Biochemist: The target is a bacterial DUF86 domain-containing protein: MTDRDDRIYLEHILECTALIQDYTRNGKAEFMASSIVRDAVLRRLQTMAESTQRLSEELKAKAPEVDWRALAGFRNVLVHDYLGGIDLERVWDAVEFYLPGLETAARDLMEGK

The starting antibody Fv, numbered sequentially along each chain, is: VH: QVQLQESGPGLVKPSETLSLTCTVSGFSISTSTLHWVRQAPGKGLEWLGVIRLGDITNYNTPFTSRLTISVDTSKNQFSLKLSSVTAADTAVYYCARDGSPREIHWGQGTLVTVSS VL: EIVLTQSPDFQSVTPKEKVTITCRASQSTDKLLHWYQQKPDQSPKLLIKHASILMSGIPSRFSGSGSGTDFTLTINSLEAEDAATYYCQQTRRGIATFGQGTKLEIK

Here is the predicted structure of the unmutated complex.
């Protein structure tokens, strides 16, 4: 029975998306300028990405619009290039262009849609 | 440079299968999100379906029984097959790639006419 | 299925004027609503993603707003090159649908 496990991870994903939205409410310029905002966003993106990997394949099949493989690979983007630093433009693109679809899908899945 | 080009027969007989290929370059088909969209003459855009990562498909509801989207990575191609066509399937067919968060690339479109 | 209804279907507009096109969804799309431009004999071009985010290379005179069921595309000072048909598109739950289109012509 994976239904209860999936709900725990979906709730965590939704919590992370809400926190990221709050952290980034003042826009890209603040994100690029504030190490506190950047660290908070990065931490939530990493733990959120782990939760997306824990979702069952049955559940993921119900939200085919979400690029689950790209989300699984996103963790590597966040930590991979430690000698050259993190590509903050790619992090901001994830917040701006990928998170809304994930948030909507996670909410729909929580409601049984 | 990223390029997409539709190809296939311009004329298909009713009840037969419409088959189109999109030949791509400048990106990896196996890591991309690829769409088919059509536009009947004088009409609006209609989304047909998507294939992601070479394998994961989702089709617009009216087409779920008739549409297949597939990939041939060795040829840098993805394809559309639409079975049991009627005159209502006459349209310009576009392939498109959703690869960059800030860009979508489109083919030029190819007209397919369904006629006896 | 989420049906998108645009208004108006057609508008003839003087250059430099502000143009407003609306898109109404039969069910909430959350913010997963996008705007396309299509000029005659050309492929569609994505202008706005997620209701309000301007795509690369799109002039700043274009903007979008709204969420849920009611969305607006605004062209703040119309240029002659903006004569085109505009479509809204929603992508919620993995099924995309387009509005019927709004054709803009220059007077």
């Amino acid at each position: 029975m994976t239904d209860r496990d999936d709900r725990i991870y979906l709730e965590h994903i939704l919590e992370c998306t809400a926190l990221i939205q709050d952290y980034t409410r003042n826009g890209k310029a603040e994100f690029m300028a504030s190490s506190i905002v950047r660290d908070a966003v990065l931490r939530r993106l990493q733990t959120m990405a782990e939760s997306t990997q824990r979702l069952s394949e049955e559940l993921k099949a119900k939200a085919p619009e979400v690029d689950w493989r790209a989300l699984a690979g996103f963790r590597n983007v966040l930590v991979h290039d430690y000698l050259g630093g993190i590509d903050l433009e790619r992090v901001w693109d994830a917040v701006e262009f990928y998170l809304p679809g994930l948030e909507t899908a996670a909410r729909d899945l929580m409601e049984g849609k | 440079q990223v390029q997409l080009q539709e190809s296939g027969p311009g004329l298909v007989k009713p009840s037969e299968t419409l088959s189109l290929t999109c030949t791509v370059s400048g990106f990896s088909i196996s890591t991309s999100t690829l769409h088919w969209v059509r536009q009947a003459p004088g009409k609006g855009l209609e989304w047909l379906g998507v294939i992601r990562l070479g394998d994961i498909t989702n089709y617009n509801t009216p087409f779920t029984s008739r549409l297949t989207i597939s990939v041939d990575t060795s040829k840098n191609q993805f394809s559309l097959k639409l079975s049991s066509v009627t005159a209502a399937d006459t349209a310009v067919y576009y392939c498109a790639r959703d690869g960059s968060p800030r860009e979508i690339h489109w083919g030029q479109g190819t007209l397919v006419t369904v006629s006896s | 299925e989420i049906v998108l209804t645009q208004s108006p279907d057609f508008q003839s507009v003087t250059p430099k004027e502000k143009v407003t096109i609306t898109c109404r969804a039969s069910q909430s799309t959350d913010k997963l609503l996008h705007w396309y431009q299509q000029k005659p004999d050309q492929s569609p071009k994505l202008l706005i993603k997620h209701a309000s985010i301007l795509m690369s290379g799109i002039p700043s005179r274009f903007s979008g707003s709204g969420s849920g069921t009611d969305f607006t595309l605004t062209i703040n000072s119309l240029e002659a090159e903006d004569a085109a048909t505009y479509y809204c598109q929603q992508t919620r739950r993995g099924i995309a649908t387009f509005g019927q289109g709004t054709k803009l012509e220059i007077k």

Structural biologist: All structures and effects here are computed, not measured in experiments.

Biochemist: The first step is light R93N. Arg93, in CDR-L3, forms a salt bridge with target Asp108 but lies near the like-charged target Lys113. Does the substitution do anything to binding at all?

Structural biologist: Yes, it is predicted to weaken it greatly. The variant cannot be placed reliably on the target, probably because asparagine is too short and lacks the charge to pair with Asp108.

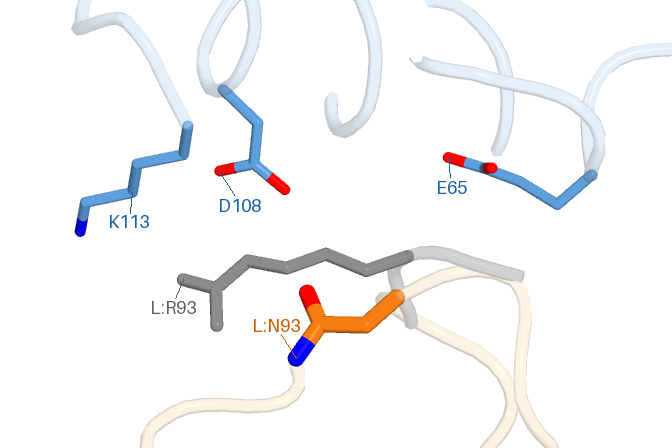
Light R93N overlaid on the baseline pose, with the old side chain gray, the new one orange, and target Glu65, Asp108 and Lys113 blue. In every panel, a dashed line is a polar contact in that particular model; the text follows the consensus of the predictions, so the two can differ.

Biochemist: Heavy Pro101 rests against target Asp93, Phe97 and Tyr98, and the backbone of light Gly94 hydrogen-bonds to target Glu65. In which direction do heavy P101S and light G94V push binding?

Structural biologist: Sharply downward in the prediction, with no dependable pose. Serine may loosen CDR-H3, or valine may strain a turn that suits glycine, but the two cannot be separated.

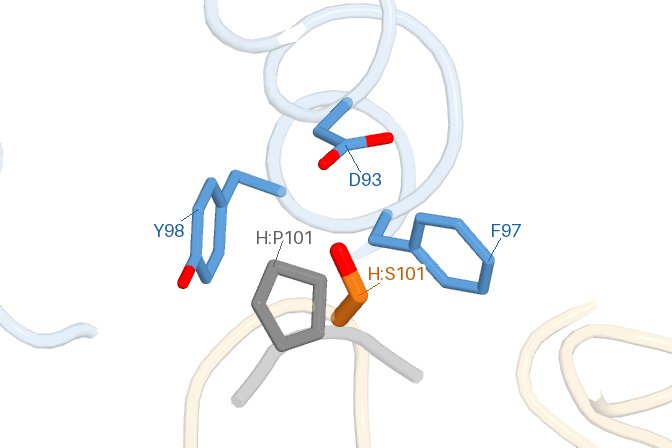
Heavy P101S overlaid on the baseline pose, beside target Asp93, Phe97 and Tyr98.

Biochemist: Back to light Arg93 and its bridge to target Asp108. Does light R93T strengthen or weaken the complex?

Structural biologist: It weakens the modelled complex severely and leaves its geometry uncertain. Like asparagine, threonine removes the charge near target Lys113, so the salt bridge apparently matters more than that repulsion.

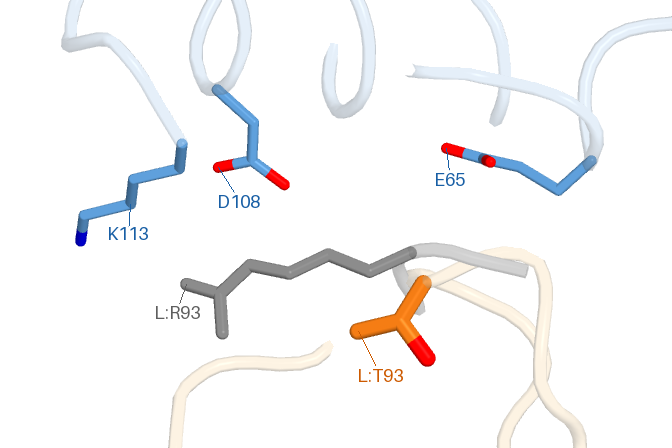
Light R93T superimposed on the baseline pose, near target Glu65, Asp108 and Lys113.

Biochemist: Heavy Asn58 touches target Pro64, while light Leu32 sits on target Pro100, Gly101 and Thr104. Briefly: heavy N58T with light L32F, and binding?

Structural biologist: The pair badly impairs predicted binding, and no clear pose emerges. Phenylalanine may be too bulky where leucine fits against the helix, though the heavy substitution could contribute.

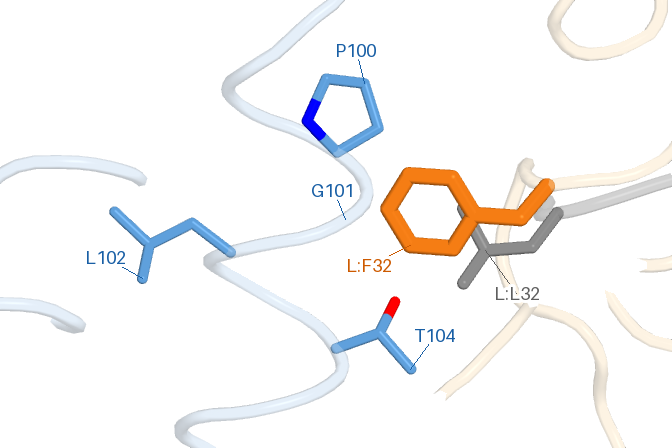
Light L32F overlaid on the baseline pose, with target Pro100, Gly101 and Thr104.

Biochemist: Light Asp30, in CDR-L1, hydrogen-bonds to target Thr104 and forms a salt bridge with target Arg107. What's the binding outcome of light D30N?

Structural biologist: A predicted improvement, and it becomes the baseline. Asn30 keeps the hydrogen bond and packing with Thr104 but gives up the bridge. Light His50 gains a hydrogen bond to the target Glu96 backbone, while heavy Asn58 leaves target Pro64 and light Gly94 loses its bond to target Glu65. Perhaps the neutral amide lets the light chain settle better along the helix.

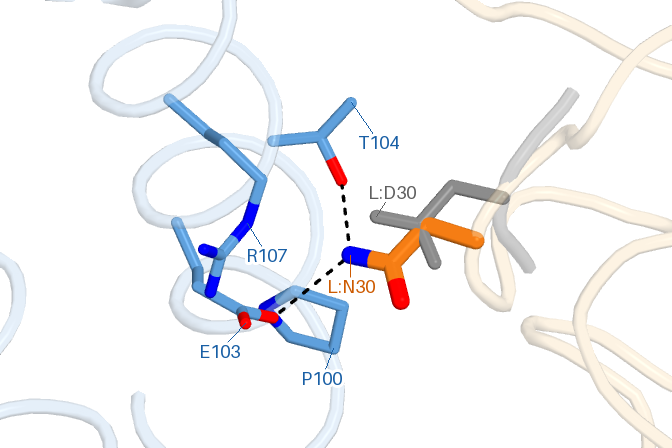
Light D30N with target Pro100, Glu103, Thr104 and Arg107.

Biochemist: Light Ile53, in CDR-L2, lies against target Glu96 and Phe97. Is the effect of light I53T on affinity positive, negative, or null?

Structural biologist: Strongly negative, as computed. Thr53 still touches Phe97 but no longer Glu96. That lost contact may matter, though it hardly explains so large a drop.

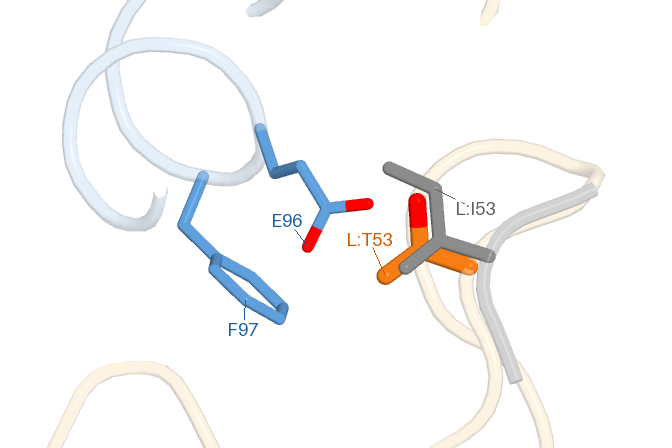
Light I53T beside target Glu96 and Phe97.

Biochemist: Now light H50Y accompanies light I53T. His50 bonds to the target Glu96 backbone and leans on target Phe97 and Pro100, next to Ile53's contacts. Does the pair do anything to binding?

Structural biologist: Yes, it weakens predicted binding. Tyr50 keeps the packing and bonds to the Phe97 backbone instead. Thr53 again touches only Phe97, and light Leu32 loses target Gly101. The drop is smaller than with I53T alone, so tyrosine may partly compensate.

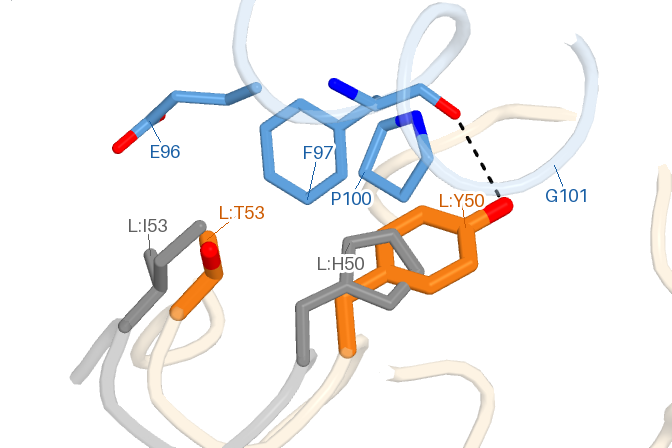
Light H50Y and I53T with target Glu96, Phe97, Pro100 and Gly101.

Biochemist: Light I53F puts a ring where isoleucine meets target Glu96 and Phe97. Which way does it push binding?

Structural biologist: Far downward, by prediction. There is no trustworthy pose to read contacts from, but the rigid ring may be too large for this spot.

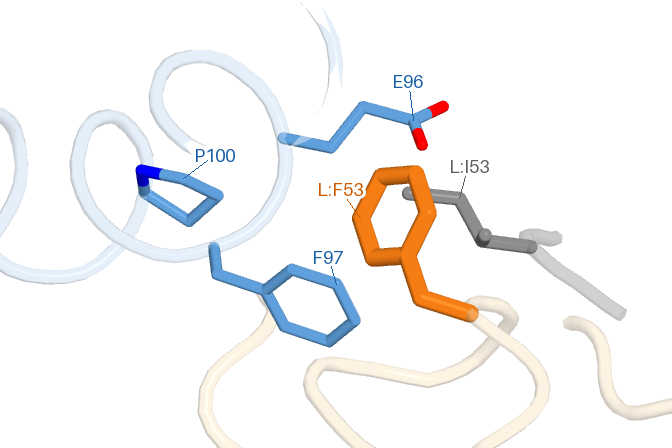
Light I53F near target Glu96, Phe97 and Pro100.

Biochemist: Heavy P101K and light I53Y replace two residues that both touch target Phe97. Do they strengthen or weaken the complex?

Structural biologist: They are expected to weaken it greatly, and the antibody finds no convincing placement. Tyrosine may crowd the site much as phenylalanine seems to, while lysine removes proline's constraint on the loop.

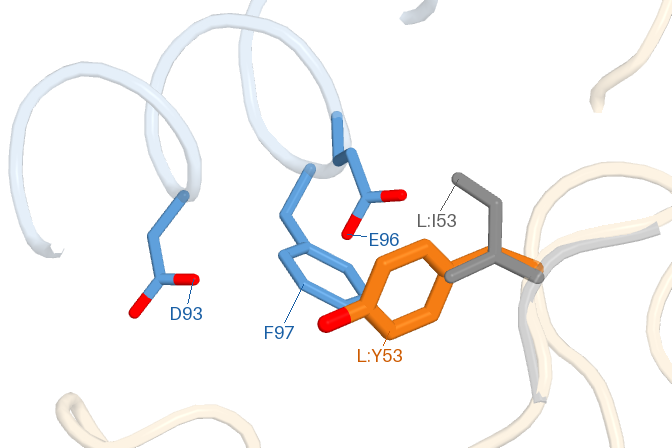
Light I53Y overlaid on the baseline pose, beside target Asp93, Glu96 and Phe97.

Biochemist: Heavy Leu53, in CDR-H2, has no consistent target contact in the baseline, while light Ile53 still meets target Glu96 and Phe97. Briefly: heavy L53P with light I53S, and binding?

Structural biologist: They improve it in the prediction, and both join light D30N in the baseline. Light Ser53 keeps both contacts and adds a hydrogen bond to Glu96, while heavy Pro53 only grazes target Arg69. Unbranched serine may orient its hydroxyl in a way threonine cannot, but proline could also help by shaping its loop, so neither gets sole credit.

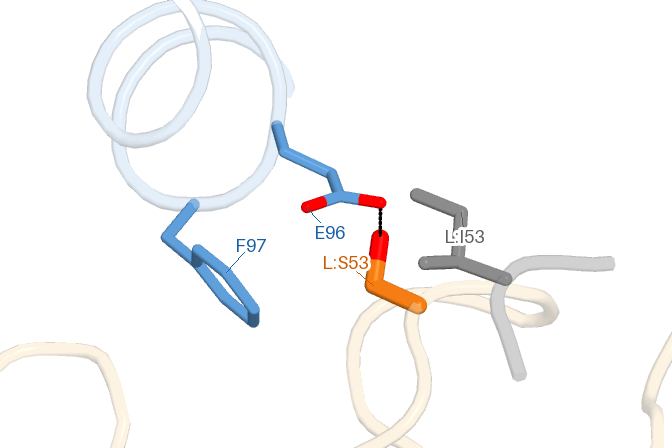
Light I53S beside target Glu96 and Phe97.

Biochemist: Heavy Arg102 forms salt bridges with target Asp93 and Glu96 and lies on target Phe97, near target Lys28. Light Gly94 now just brushes target Glu65. What's the binding outcome of heavy R102E with light G94P?

Structural biologist: A large predicted reduction, with the pose unresolved. Glutamate would face two acidic residues, which probably outweighs any attraction to Lys28. Proline may also distort CDR-L3.

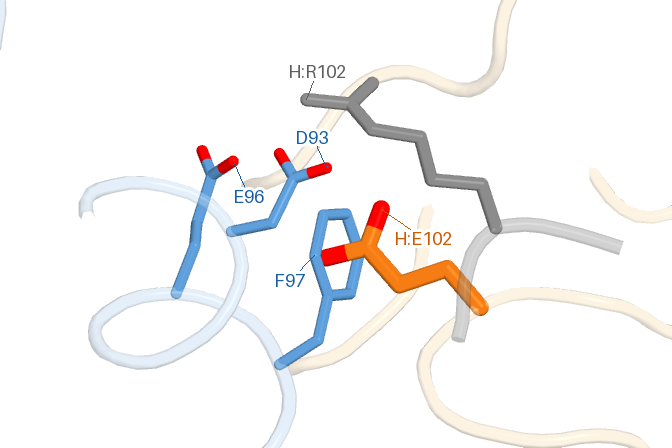
Heavy R102E superimposed on the baseline pose, with target Asp93, Glu96 and Phe97.

Biochemist: Light Arg93 still pairs with target Asp108. Is the effect of light R93Y on affinity positive, negative, or null?

Structural biologist: The computed effect is strongly negative, without a reliable pose. A large neutral side chain does not rescue what the small ones lose, which points to the positive charge as the useful feature.

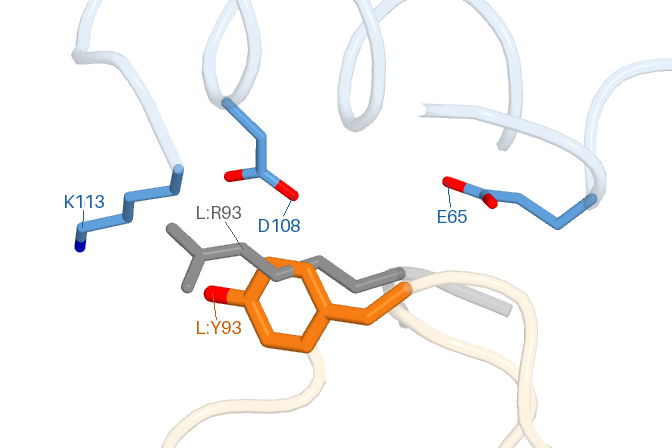
Light R93Y near target Glu65, Asp108 and Lys113.

Biochemist: Light Asn30 hydrogen-bonds to target Thr104. Light Arg92 touches that threonine too, and forms a salt bridge with target Asp108. Do light N30E and R92Y do anything to binding?

Structural biologist: Yes, predicted binding falls steeply, and the contacts become uncertain. Glutamate restores the negative charge that D30N removes, and tyrosine cannot form the salt bridge. Either could be responsible.

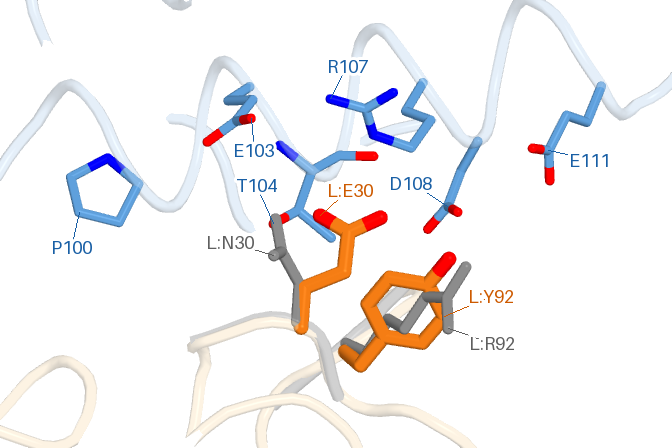
Light N30E and R92Y overlaid on the baseline pose, with target Glu103, Thr104, Arg107 and Asp108.

Biochemist: In CDR-H3, heavy Pro101 rests on target Phe97 and Tyr98, and heavy Arg102 pairs with target Asp93 and Glu96. In which direction do heavy P101Q and R102V push binding?

Structural biologist: A long way downward, as modelled. Gln101 keeps only Tyr98. Val102 touches Asp93 and Phe97 but forms no salt bridges. The backbone of heavy Pro53 gains a hydrogen bond to target Arg69, apparently too little to replace the lost charge pairing and proline packing.

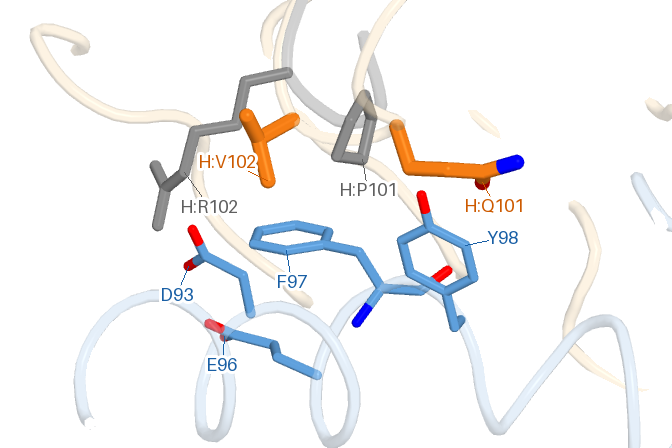
Heavy P101Q and R102V with target Asp93, Glu96, Phe97 and Tyr98.

Biochemist: Heavy R102Q replaces the arginine facing target Asp93 and Glu96, and light R92M replaces one facing target Asp108. Do they strengthen or weaken the complex?

Structural biologist: They weaken the predicted complex greatly, leaving no well-defined arrangement. Both replacements are fairly long but neutral, suggesting that reach cannot stand in for charge in at least one of these places.

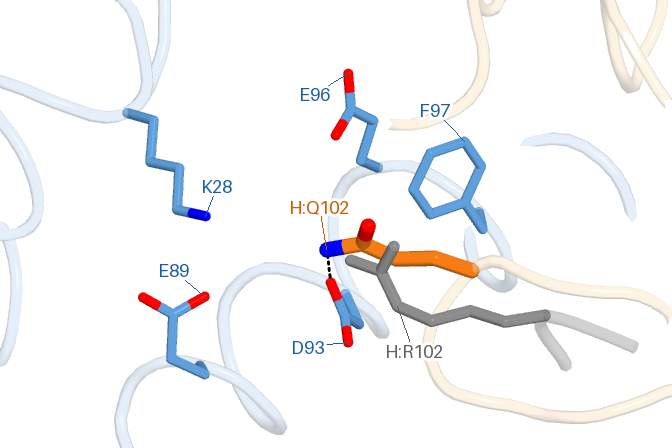
Heavy R102Q near target Lys28, Asp93, Glu96 and Phe97.

Biochemist: Light Thr91 has only a glancing contact with target Glu65, and light Arg93 has its bridge to target Asp108. Briefly: light T91D with light R93G, and binding?

Structural biologist: They impair it in the prediction, and the antibody sits differently. Asp91 hydrogen-bonds to target Tyr98, and Gly93 forms a backbone-to-backbone hydrogen bond with Glu65. These may partly offset the missing bridge, though the changed pose makes attribution difficult.

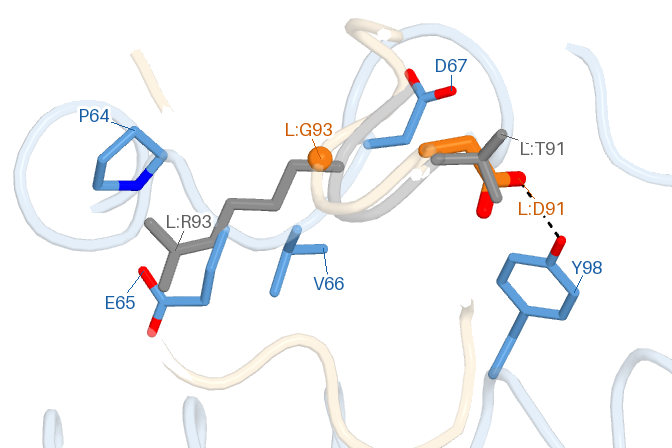
Light T91D and R93G, with the baseline binder overlaid on the new pose, near target Pro64, Glu65 and Tyr98.

Biochemist: Heavy Thr31, in CDR-H1, makes no lasting contact with the target. What's the binding outcome of heavy T31S?

Structural biologist: No meaningful shift is predicted, so the baseline keeps threonine. Serine has no regular partner either, and losing a methyl group there presumably costs little.

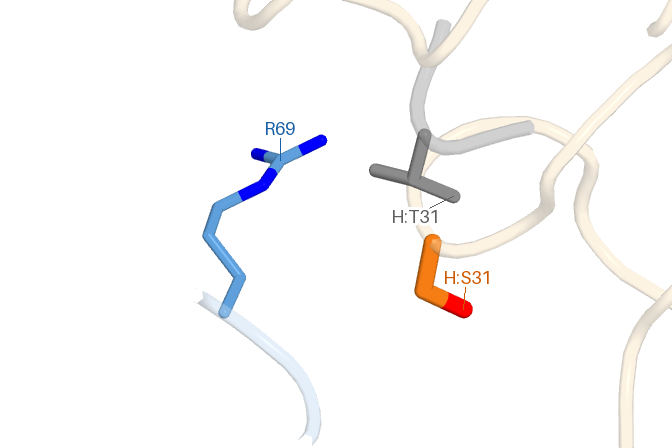
Heavy T31S shown with target Arg69.

Biochemist: Heavy Arg52 lies against target Pro64 and hydrogen-bonds to its backbone. Light Leu32 covers target Pro100, Gly101 and Thr104. Is the effect of heavy R52H with light L32D on affinity positive, negative, or null?

Structural biologist: Markedly negative in the prediction, with no credible pose. Histidine may fall short of Pro64, and aspartate would put a charge against a largely nonpolar patch. Their shares of the loss are unknown.

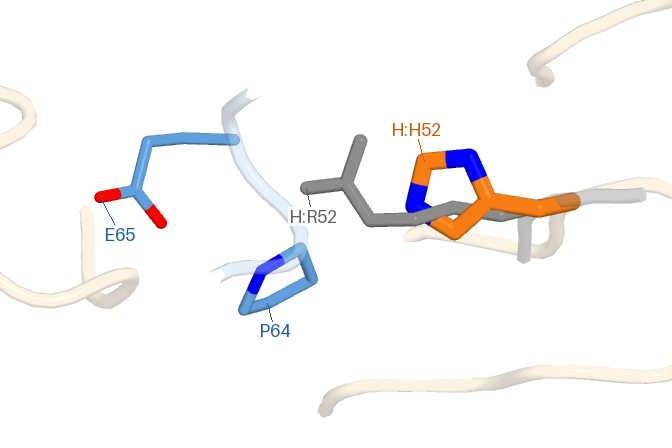
Heavy R52H overlaid on the baseline pose, beside target Pro64 and Glu65.

Biochemist: Which design comes out best overall?

Structural biologist: The one carrying light D30N, light I53S and heavy L53P. It is predicted to bind far better than the start, with moderate confidence in its modelled interface. Its sequence is: VH: QVQLQESGPGLVKPSETLSLTCTVSGFSISTSTLHWVRQAPGKGLEWLGVIRPGDITNYNTPFTSRLTISVDTSKNQFSLKLSSVTAADTAVYYCARDGSPREIHWGQGTLVTVSS VL: EIVLTQSPDFQSVTPKEKVTITCRASQSTNKLLHWYQQKPDQSPKLLIKHASSLMSGIPSRFSGSGSGTDFTLTINSLEAEDAATYYCQQTRRGIATFGQGTKLEIK

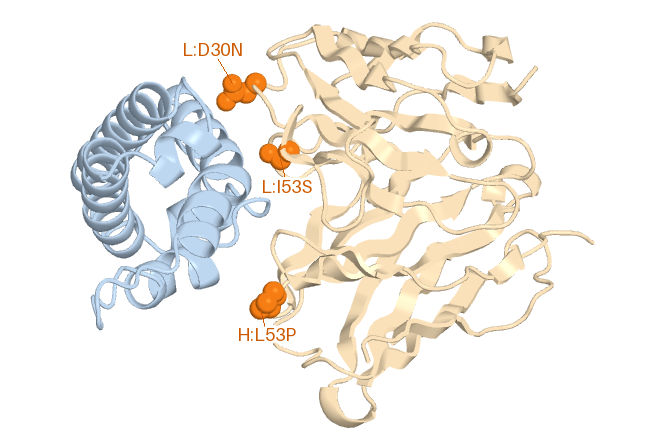
The whole final complex, with the target pale blue, the binder pale orange, and side chains that differ from the start as orange spheres.

Biochemist: So what does this target want from a binder?

Structural biologist: The predictions favor arginines facing two acidic sites on the target's helical surface: heavy Arg102 at Asp93 and Glu96, and light Arg92 and Arg93 at Asp108. The case is clearest for light Arg93, since the others change only in paired substitutions.

Between those sites, they favor close packing. Heavy Pro101, light Lys49 and light His50 gather around target Phe97, and light Leu32 covers target Pro100, Gly101 and Thr104. Heavy Arg52 holds the target loop at Pro64, although none of these positions is varied alone. Small, neutral hydrogen-bonding side chains also fare well: light Asn30 at target Thr104 and, in company with heavy Pro53, light Ser53 at target Glu96.

The predictions disfavor neutralizing or reversing those arginines, an acidic residue at light position 30, and threonine or an aromatic ring at light position 53. With less certainty, they also argue against replacing heavy Pro101 or light Gly94, or adding bulk or negative charge at light Leu32.